The target is a RibD family protein from Methanomicrobiales.

Target sequence: MDNRRERPYVICYLAVSLDGRLDGFEPDLERYYGIAARFEADAILAGSETAIAAIERYGGVENTYDDGPVPELAPPDDPRPFLAVVDGRGRVRRWSVFQQAPYWGRWVALIGEGVPRAHRDYLSARNVDILECGSDRVDLDLALRRLAEVYGVRRVRVDSGGRLNGALLRAGLVDEVHLLVCPWLSGGSSPRSAFVADDLAPDALGTKLERMAVEQFEDGAVLLSYRAAR

Starting minibinder: KKKRLKKILLFIAFFQLLQIFRKVRRNPSLGPADRRKRLKKYIKLYVKALSKVVSREEIRDDIKKRAKKSKDPPAQIVLKVFEEVIKE

Here is the predicted structure of the unmutated complex.
Amino acid sequence: MDNRRERPYVICYLAVSLDGRLDGFEPDLERYYGIAARFEADAILAGSETAIAAIERYGGVENTYDDGPVPELAPPDDPRPFLAVVDGRGRVRRWSVFQQAPYWGRWVALIGEGVPRAHRDYLSARNVDILECGSDRVDLDLALRRLAEVYGVRRVRVDSGGRLNGALLRAGLVDEVHLLVCPWLSGGSSPRSAFVADDLAPDALGTKLERMAVEQFEDGAVLLSYRAAR
Amino acid sequence: KKKRLKKILLFIAFFQLLQIFRKVRRNPSLGPADRRKRLKKYIKLYVKALSKVVSREEIRDDIKKRAKKSKDPPAQIVLKVFEEVIKE
Repeated sequence: MDNRRERPYVICYLAVSLDGRLDGFEPDLERYYGIAARFEADAILAGSETAIAAIERYGGVENTYDDGPVPELAPPDDPRPFLAVVDGRGRVRRWSVFQQAPYWGRWVALIGEGVPRAHRDYLSARNVDILECGSDRVDLDLALRRLAEVYGVRRVRVDSGGRLNGALLRAGLVDEVHLLVCPWLSGGSSPRSAFVADDLAPDALGTKLERMAVEQFEDGAVLLSYRAAR
Repeated sequence: KKKRLKKILLFIAFFQLLQIFRKVRRNPSLGPADRRKRLKKYIKLYVKALSKVVSREEIRDDIKKRAKKSKDPPAQIVLKVFEEVIKE
């Protein structure tokens, strides 16, 4: 018998330039975070590249194992979201950076079965929960269902770059897309868009969405909100 | 650069506390006094963490500015409790 719980609702939210780029502009940060709070997520989902960048750029430390103070886990009724990191190969090695922030009380590594024992021991020693979800690459559908089953996660906000968004898109796991379109043109040829995935086959069509809302702001920014069809 | 980081941290803190308040308000097991006590707990946690990077004076000034501008009732409640915590 299949007793799987329904997977969490997945919300992708990003600020973009008018030409759809993730960088090369200055968003209104108060607006950005004010809108983010509207989604009331039970978990924040991030990719390993985003997590490592946070460790190095904002934490100001190398992504290497550490043995500093280990936090106690928050109780199950803590209203703060989980921080869940997709890290199939066990590349995120300095979870203390996230554990020092007040934003989270519980941390989950979504890993592949091939992650070395030493890395698993590190995660356990730091009170980072481990969910094994596939081989080398995390099976995102499985990972989301495990978050629901094990922790009761019902709503996920993706806080990552275009690659995780692209993987979710191709797996059919995106329920809502919100783009804060900022009145800037960034340009560029690199793949720095909201959804980075392999090109569609010739004659294939992308995923069609239904408009939820359009919200205009005085400085020229526009919030575009869409949901998956049906 | 350090000034921009402080602004980002203050924005994140405020809006996450607002989200916490909304979740706590929806909890049917909590009465109004319990909701305020819970909100105060998380505000204290945020102030402690922010104080490592942003002075208490800077936090207080930011809260005062937001309180003058806000017309959103949940935000006003969060900001009032924030002011009480920062005075202590």

All structures and binding effects described here are computed, not measured.

## Mutant 1: I12V

Swapping I12V in the binder's first helix is predicted to leave binding about the same. Both isoleucine and valine rest against the target's Y33 and Y103, so the extra carbon seems dispensable. The starting design stays.

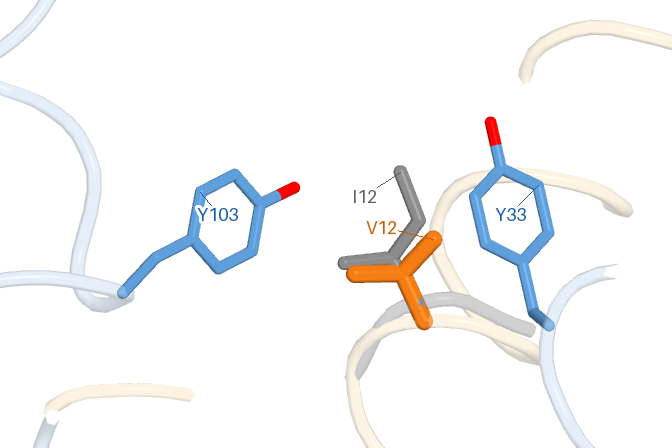
I12V beside target Y33 and Y103, with the old side chain gray, the new one orange and target residues blue. Only one of the repeated predictions is pictured each time, with dashes for its possible hydrogen bonds; the text goes by what most predictions agree on, which may be fewer bonds.

## Mutant 2: Y46F

Y46F, in the binder's second helix, is predicted to boost binding. Either ring lies against P102 and Y103 in a target loop. The tyrosine hydroxyl has no hydrogen bond to the target, so removing it may spare the cost of shedding water. This becomes the best design so far.

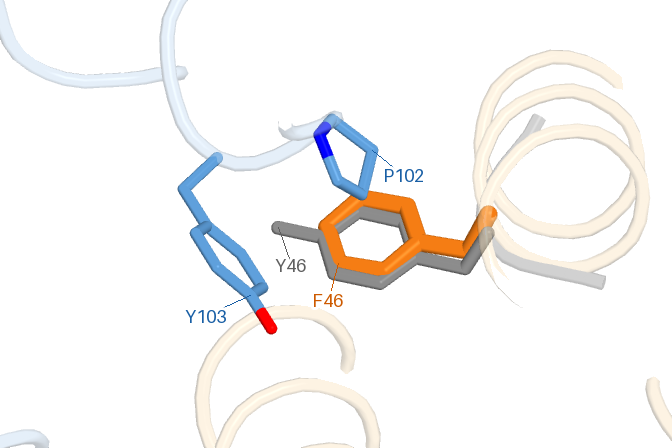
Y46F with target P102 and Y103.

## Mutant 3: I8L, Q16F, R22S, Y42W

This mutant is expected to be a far weaker binder and is dropped. In the first helix, I8 normally meets target L29 and Y33, Q16 meets Y103, and R22 grazes E40. Y42, in the second, hydrogen-bonds to target D78 and lies along D78, P79 and R80. The mutant cannot be placed reliably, so its contacts are unknown and no single swap can be blamed.

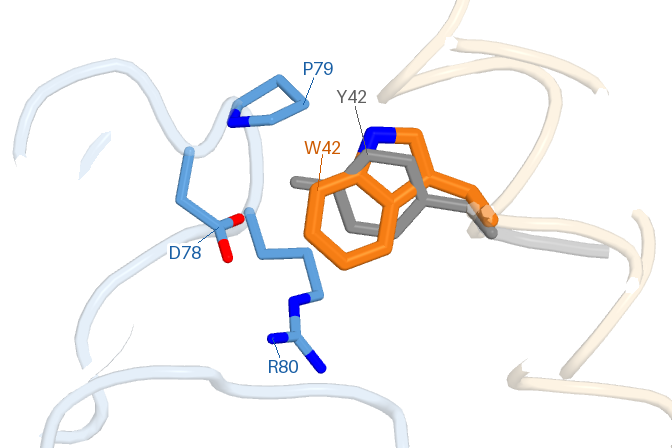
Y42W with target D78, P79 and R80.

## Mutant 4: R4F, F15L, Y42M, A49I

Predicted binding diminishes sharply with these swaps, which are discarded. In the first helix, R4 brushes target L29, while F15 covers E30, Y33 and G34. In the second, Y42 grips the target's D78 loop and A49 touches P102. Losing the aromatic rings could matter, but the new binding arrangement is too uncertain to tell.

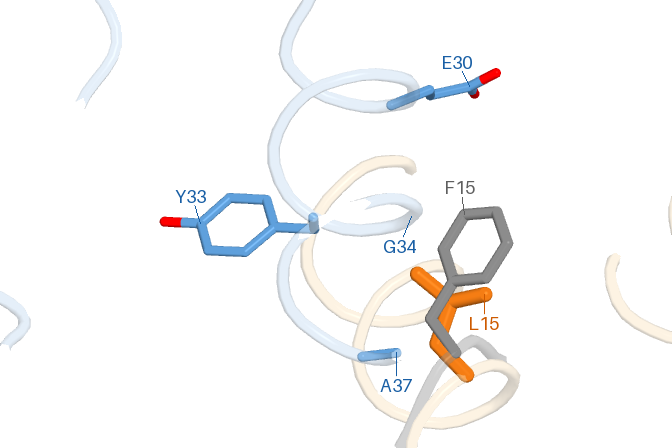
F15L with target E30, Y33, G34 and A37.

## Mutant 5: L5V, R22I, R26F, R38W

A much weaker binder is expected from this set, which is not kept. The first helix's L5 touches target Y58, and R22 skims E40. Nearby R26 forms a salt bridge with target E40, as the second helix's R38 does with D77. Uncharged rings cannot replace those bridges, a plausible cost, though no dependable model of the complex emerges.

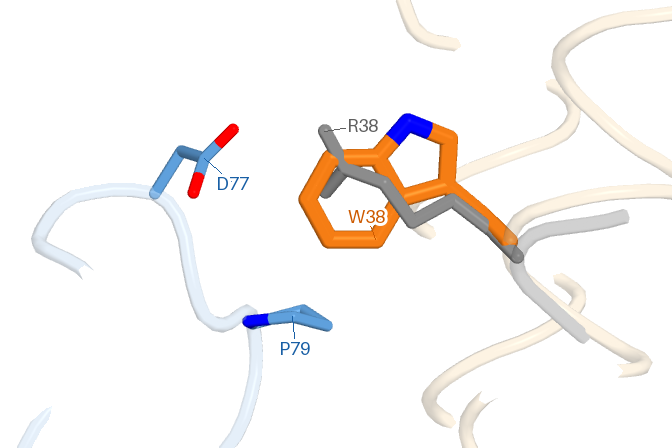
R38W with target D77 and P79.

## Mutant 6: V53H

With V53H in the second helix, predicted binding hardly moves. Neither side chain keeps in touch with the target, which probably explains the tolerance. Valine stays.

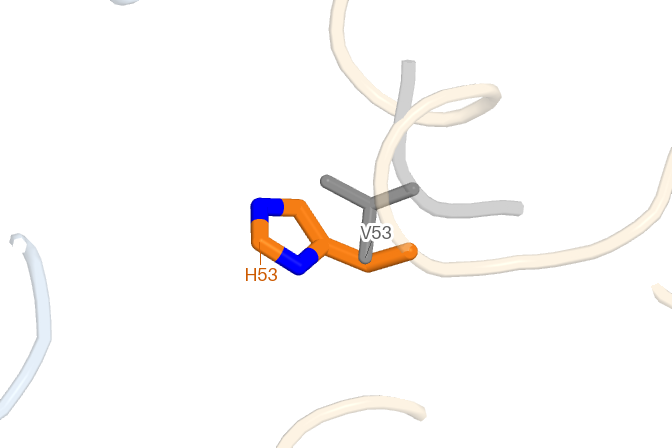
V53H, with no target residue close enough to be drawn.

## Mutant 7: F15Y

F15Y is expected to bind about as well as the best design so far. This first-helix ring still covers E30, Y33 and G34 on a target helix, and its new hydroxyl hydrogen-bonds to E30. That bond may only repay the hydroxyl's lost contact with water. F15 is retained.

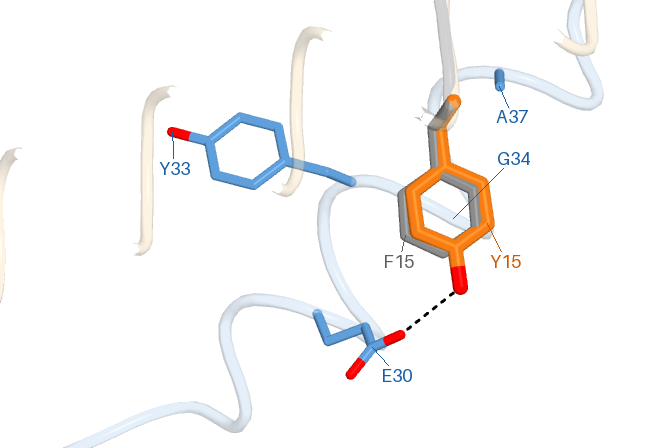
F15Y with target E30, Y33, G34 and A37.

## Mutant 8: I12Q, A13V, F15Y, K23D

Together, these first-helix swaps are predicted to diminish binding greatly, and they are set aside. Q12 stays against target Y33 and Y103, adding a hydrogen bond to Y103, while V13 loses alanine's faint touch there. Y15 shifts from target E30 and Y33 toward A37, keeping G34. D23 still touches target P79 but lacks lysine's hydrogen bonds to the A41 and P79 backbone.

Lysine can donate to backbone carbonyls, whereas aspartate cannot and brings negative charge to an acidic region. That makes K23D a suspect, although only F15Y has been tested alone.

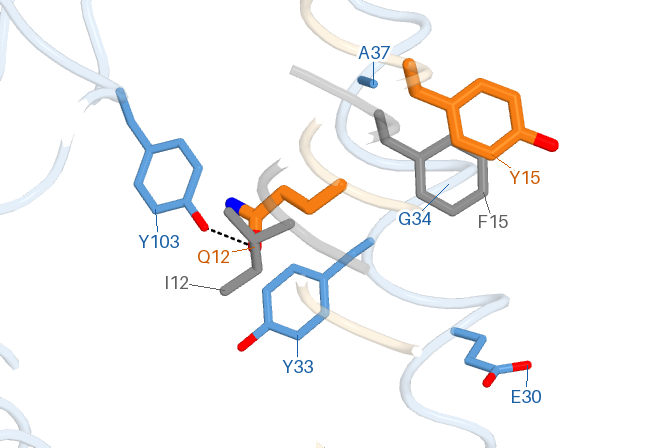
F15Y and I12Q with target E30, Y33, G34, A37 and Y103.

## Mutant 9: Y42D

Y42D, in the second helix, is expected to make a far weaker binder. Tyrosine hydrogen-bonds to target D78 and spans D78, P79 and R80, but aspartate reaches only P79. It is probably too short, and may be repelled by target D77 and D78.

The effects spread: binder I20 loses target R80, and K23 loses P79. New contacts from binder L9, F15 and Q19 to target P102, A37 and A41, respectively, evidently do not compensate. Y42 stays.

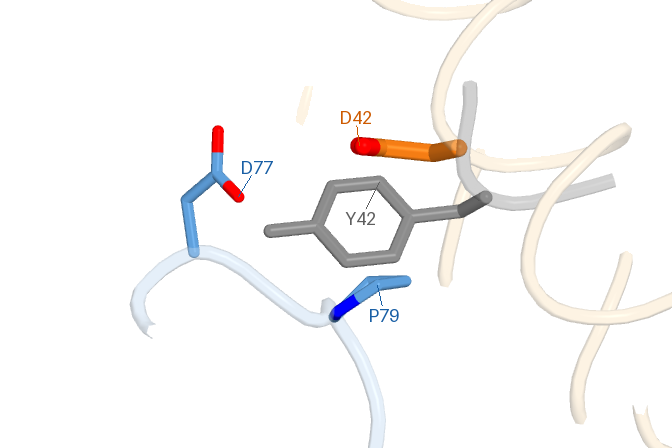
Y42D with target D77 and P79, the old binder laid onto the new pose.

## Mutant 10: I12V

Tried again, now alongside F46, I12V once more leaves predicted binding essentially unchanged. Valine keeps the first helix in contact with target Y33 and Y103, and is not adopted.

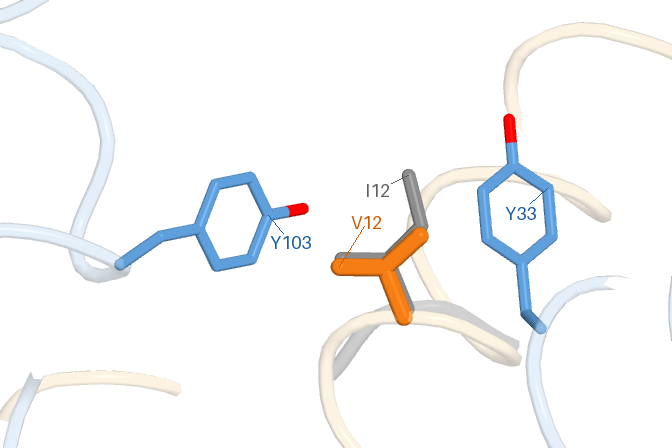
I12V with target Y33 and Y103.

## Mutant 11: I12F

I12F is predicted to diminish binding. The ring meets the same target tyrosines, Y33 and Y103, while binder K23 gains a salt bridge to target D42 and L45 settles against P102. These contacts do not explain the loss. Since valine and isoleucine both fit, the ring may be too bulky here. I12 remains.

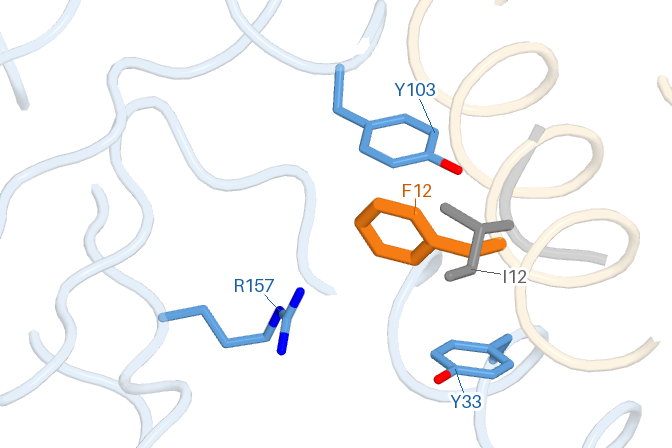
I12F with target Y33, Y103 and R157.

## Mutant 12: I8T, A13S, I43V, L45I

This combination is expected to be a stronger binder. In the first helix, T8 only grazes target L29 and Y33, where isoleucine sat firmly, and S13 gives up a faint contact with Y103. In the second, position 43 stays off the interface, while I45 sits against target P102, which leucine only brushed along with R80.

Better nonpolar contact with the proline may help, but no swap is isolated. All four are carried forward in the new best design so far.

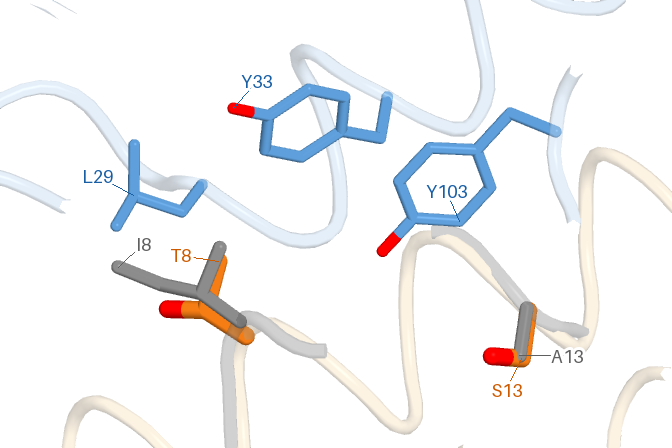
I8T and A13S with target L29, Y33 and Y103.

## Mutant 13: F11I, F15I, Q19S, F46I

These swaps are predicted to diminish binding severely and are left behind. In the first helix, I11 keeps target L29 and E30, and I15 keeps E30, Y33 and G34. S19 loses glutamine's contact with target E40 and just reaches A37. In the second helix, I46 holds target P102 but loses Y103, although binder Q16 gains a hydrogen bond to that residue's backbone. Smaller side chains may cover too little surface overall, but their individual effects cannot be separated.

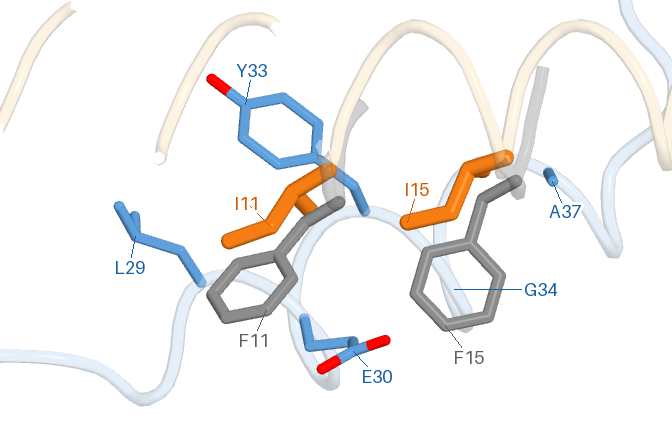
F15I and F11I with target L29, E30, Y33, G34 and A37.

## Mutant 14: R66H

R66H, in the third helix, is expected to give a weaker binder. Arginine's salt bridge with target E30 becomes a hydrogen bond. Histidine is shorter and mostly neutral, so the lost charge attraction is the likely cost. R66 is kept.

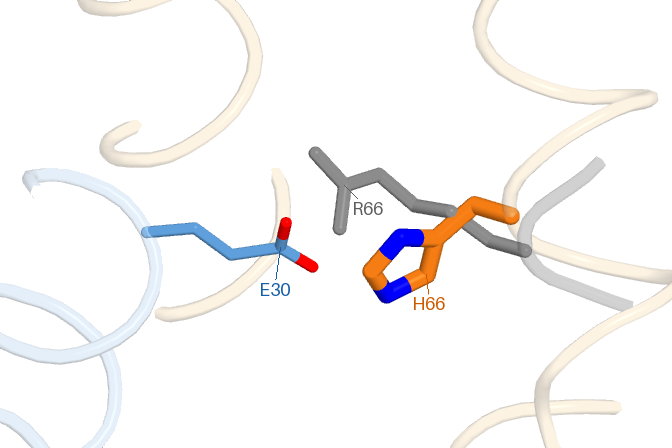
R66H with target E30.

## Mutant 15: R4K, R26I, R38E, R66G

Binding is predicted to diminish steeply with this mutant, which is rejected. K4 brushes target L29 much as arginine does. The other swaps, one in each helix, erase the salt bridges to target E40, D77 and E30, respectively. Binder Q19 also loses E40, while Q16 gains a hydrogen bond to the target's Y103 backbone. The result fits a need for positive charge opposite these acidic residues, without showing which bridge matters most.

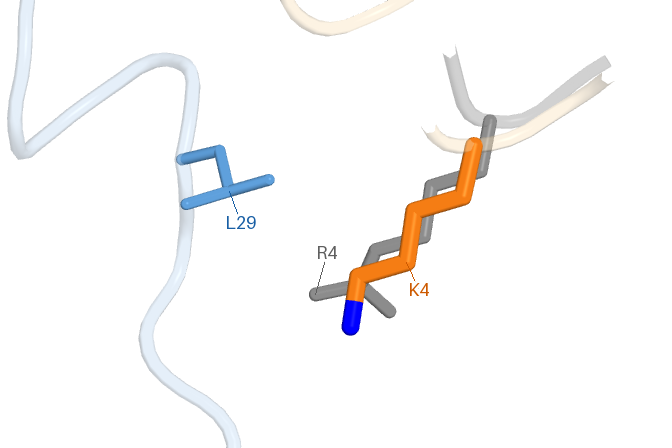
R4K with target L29.

## Mutant 16: F11I

On its own, F11I is predicted to boost binding. This first-helix position keeps target L29 and E30 and now reaches Y33, suggesting that a compact, branched side chain fits the target helix better than a flat ring. Mutant 13 contained the same swap, so its loss probably came from the accompanying changes. This is now the best design so far.

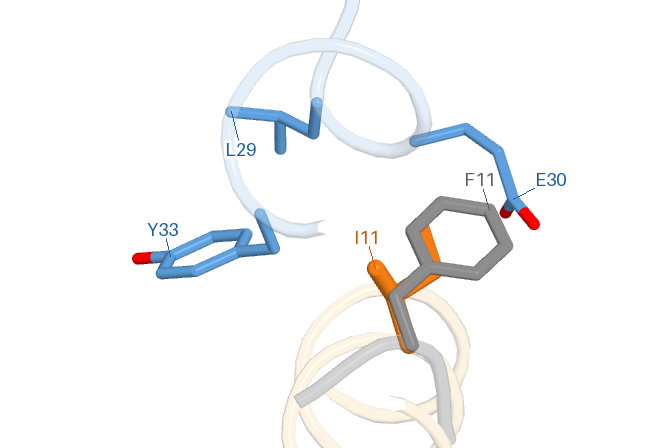
F11I with target L29, E30 and Y33.

## Mutant 17: L9A

L9A, in the first helix, has little predicted effect on binding. Leucine and alanine both only skim target Y103, so the longer side chain seems to add little. L9 stays.

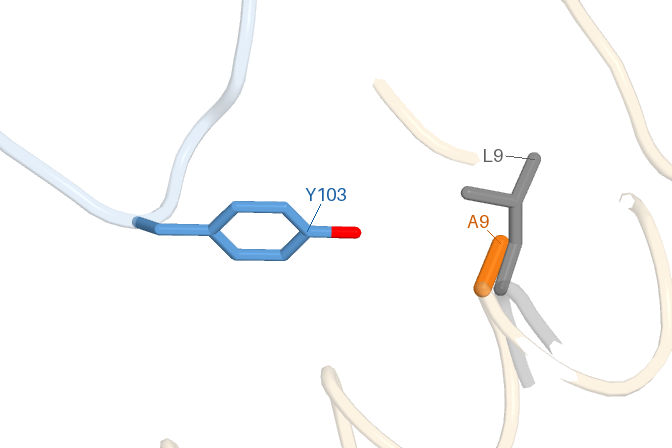
L9A with target Y103.

## What the predictions favor

The best design overall is mutant 16, carrying I8T, F11I, A13S, I43V, L45I and Y46F. Its interface is modelled with confidence, and it is expected to be a far stronger binder than the starting design.

Final sequence: KKKRLKKTLLIISFFQLLQIFRKVRRNPSLGPADRRKRLKKYVKIFVKALSKVVSREEIRDDIKKRAKKSKDPPAQIVLKVFEEVIKE

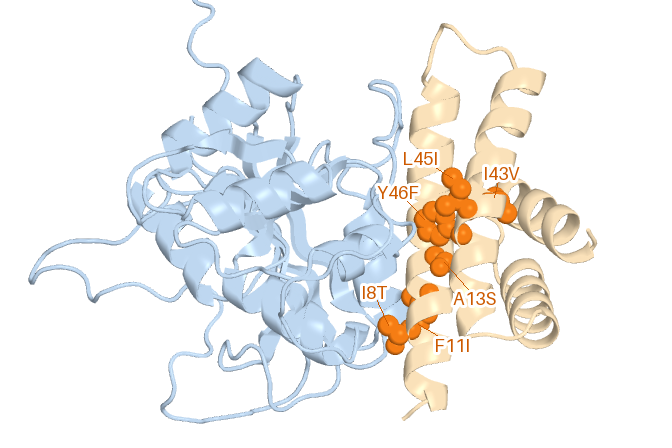
The final complex, with the target pale blue, the binder pale orange and side chains that differ from the start as orange spheres.

Against the target helix bearing L29, E30 and Y33, the predictions favor isoleucine at binder position 11, isoleucine or valine at 12, and phenylalanine or tyrosine at 15. At the target's P102 and Y103 loop, they prefer phenylalanine to tyrosine at 46, with I45 and A49 alongside, though neither was tested alone.

Around target D78 to R80, the modelled interface rests on binder Y42, with its ring and hydrogen bond, supported by I20, V24 and the backbone hydrogen bonds of K23. Positive side chains suit the target's acidic residues: R66 opposite E30 and, on evidence from combined swaps only, R26 opposite E40 and R38 opposite D77.

Binder positions 9 and 53 tolerate the changes tried. The predictions argue against a bulky ring at 12, aspartate at 42, and removing the arginines that pair with the target's negative charges.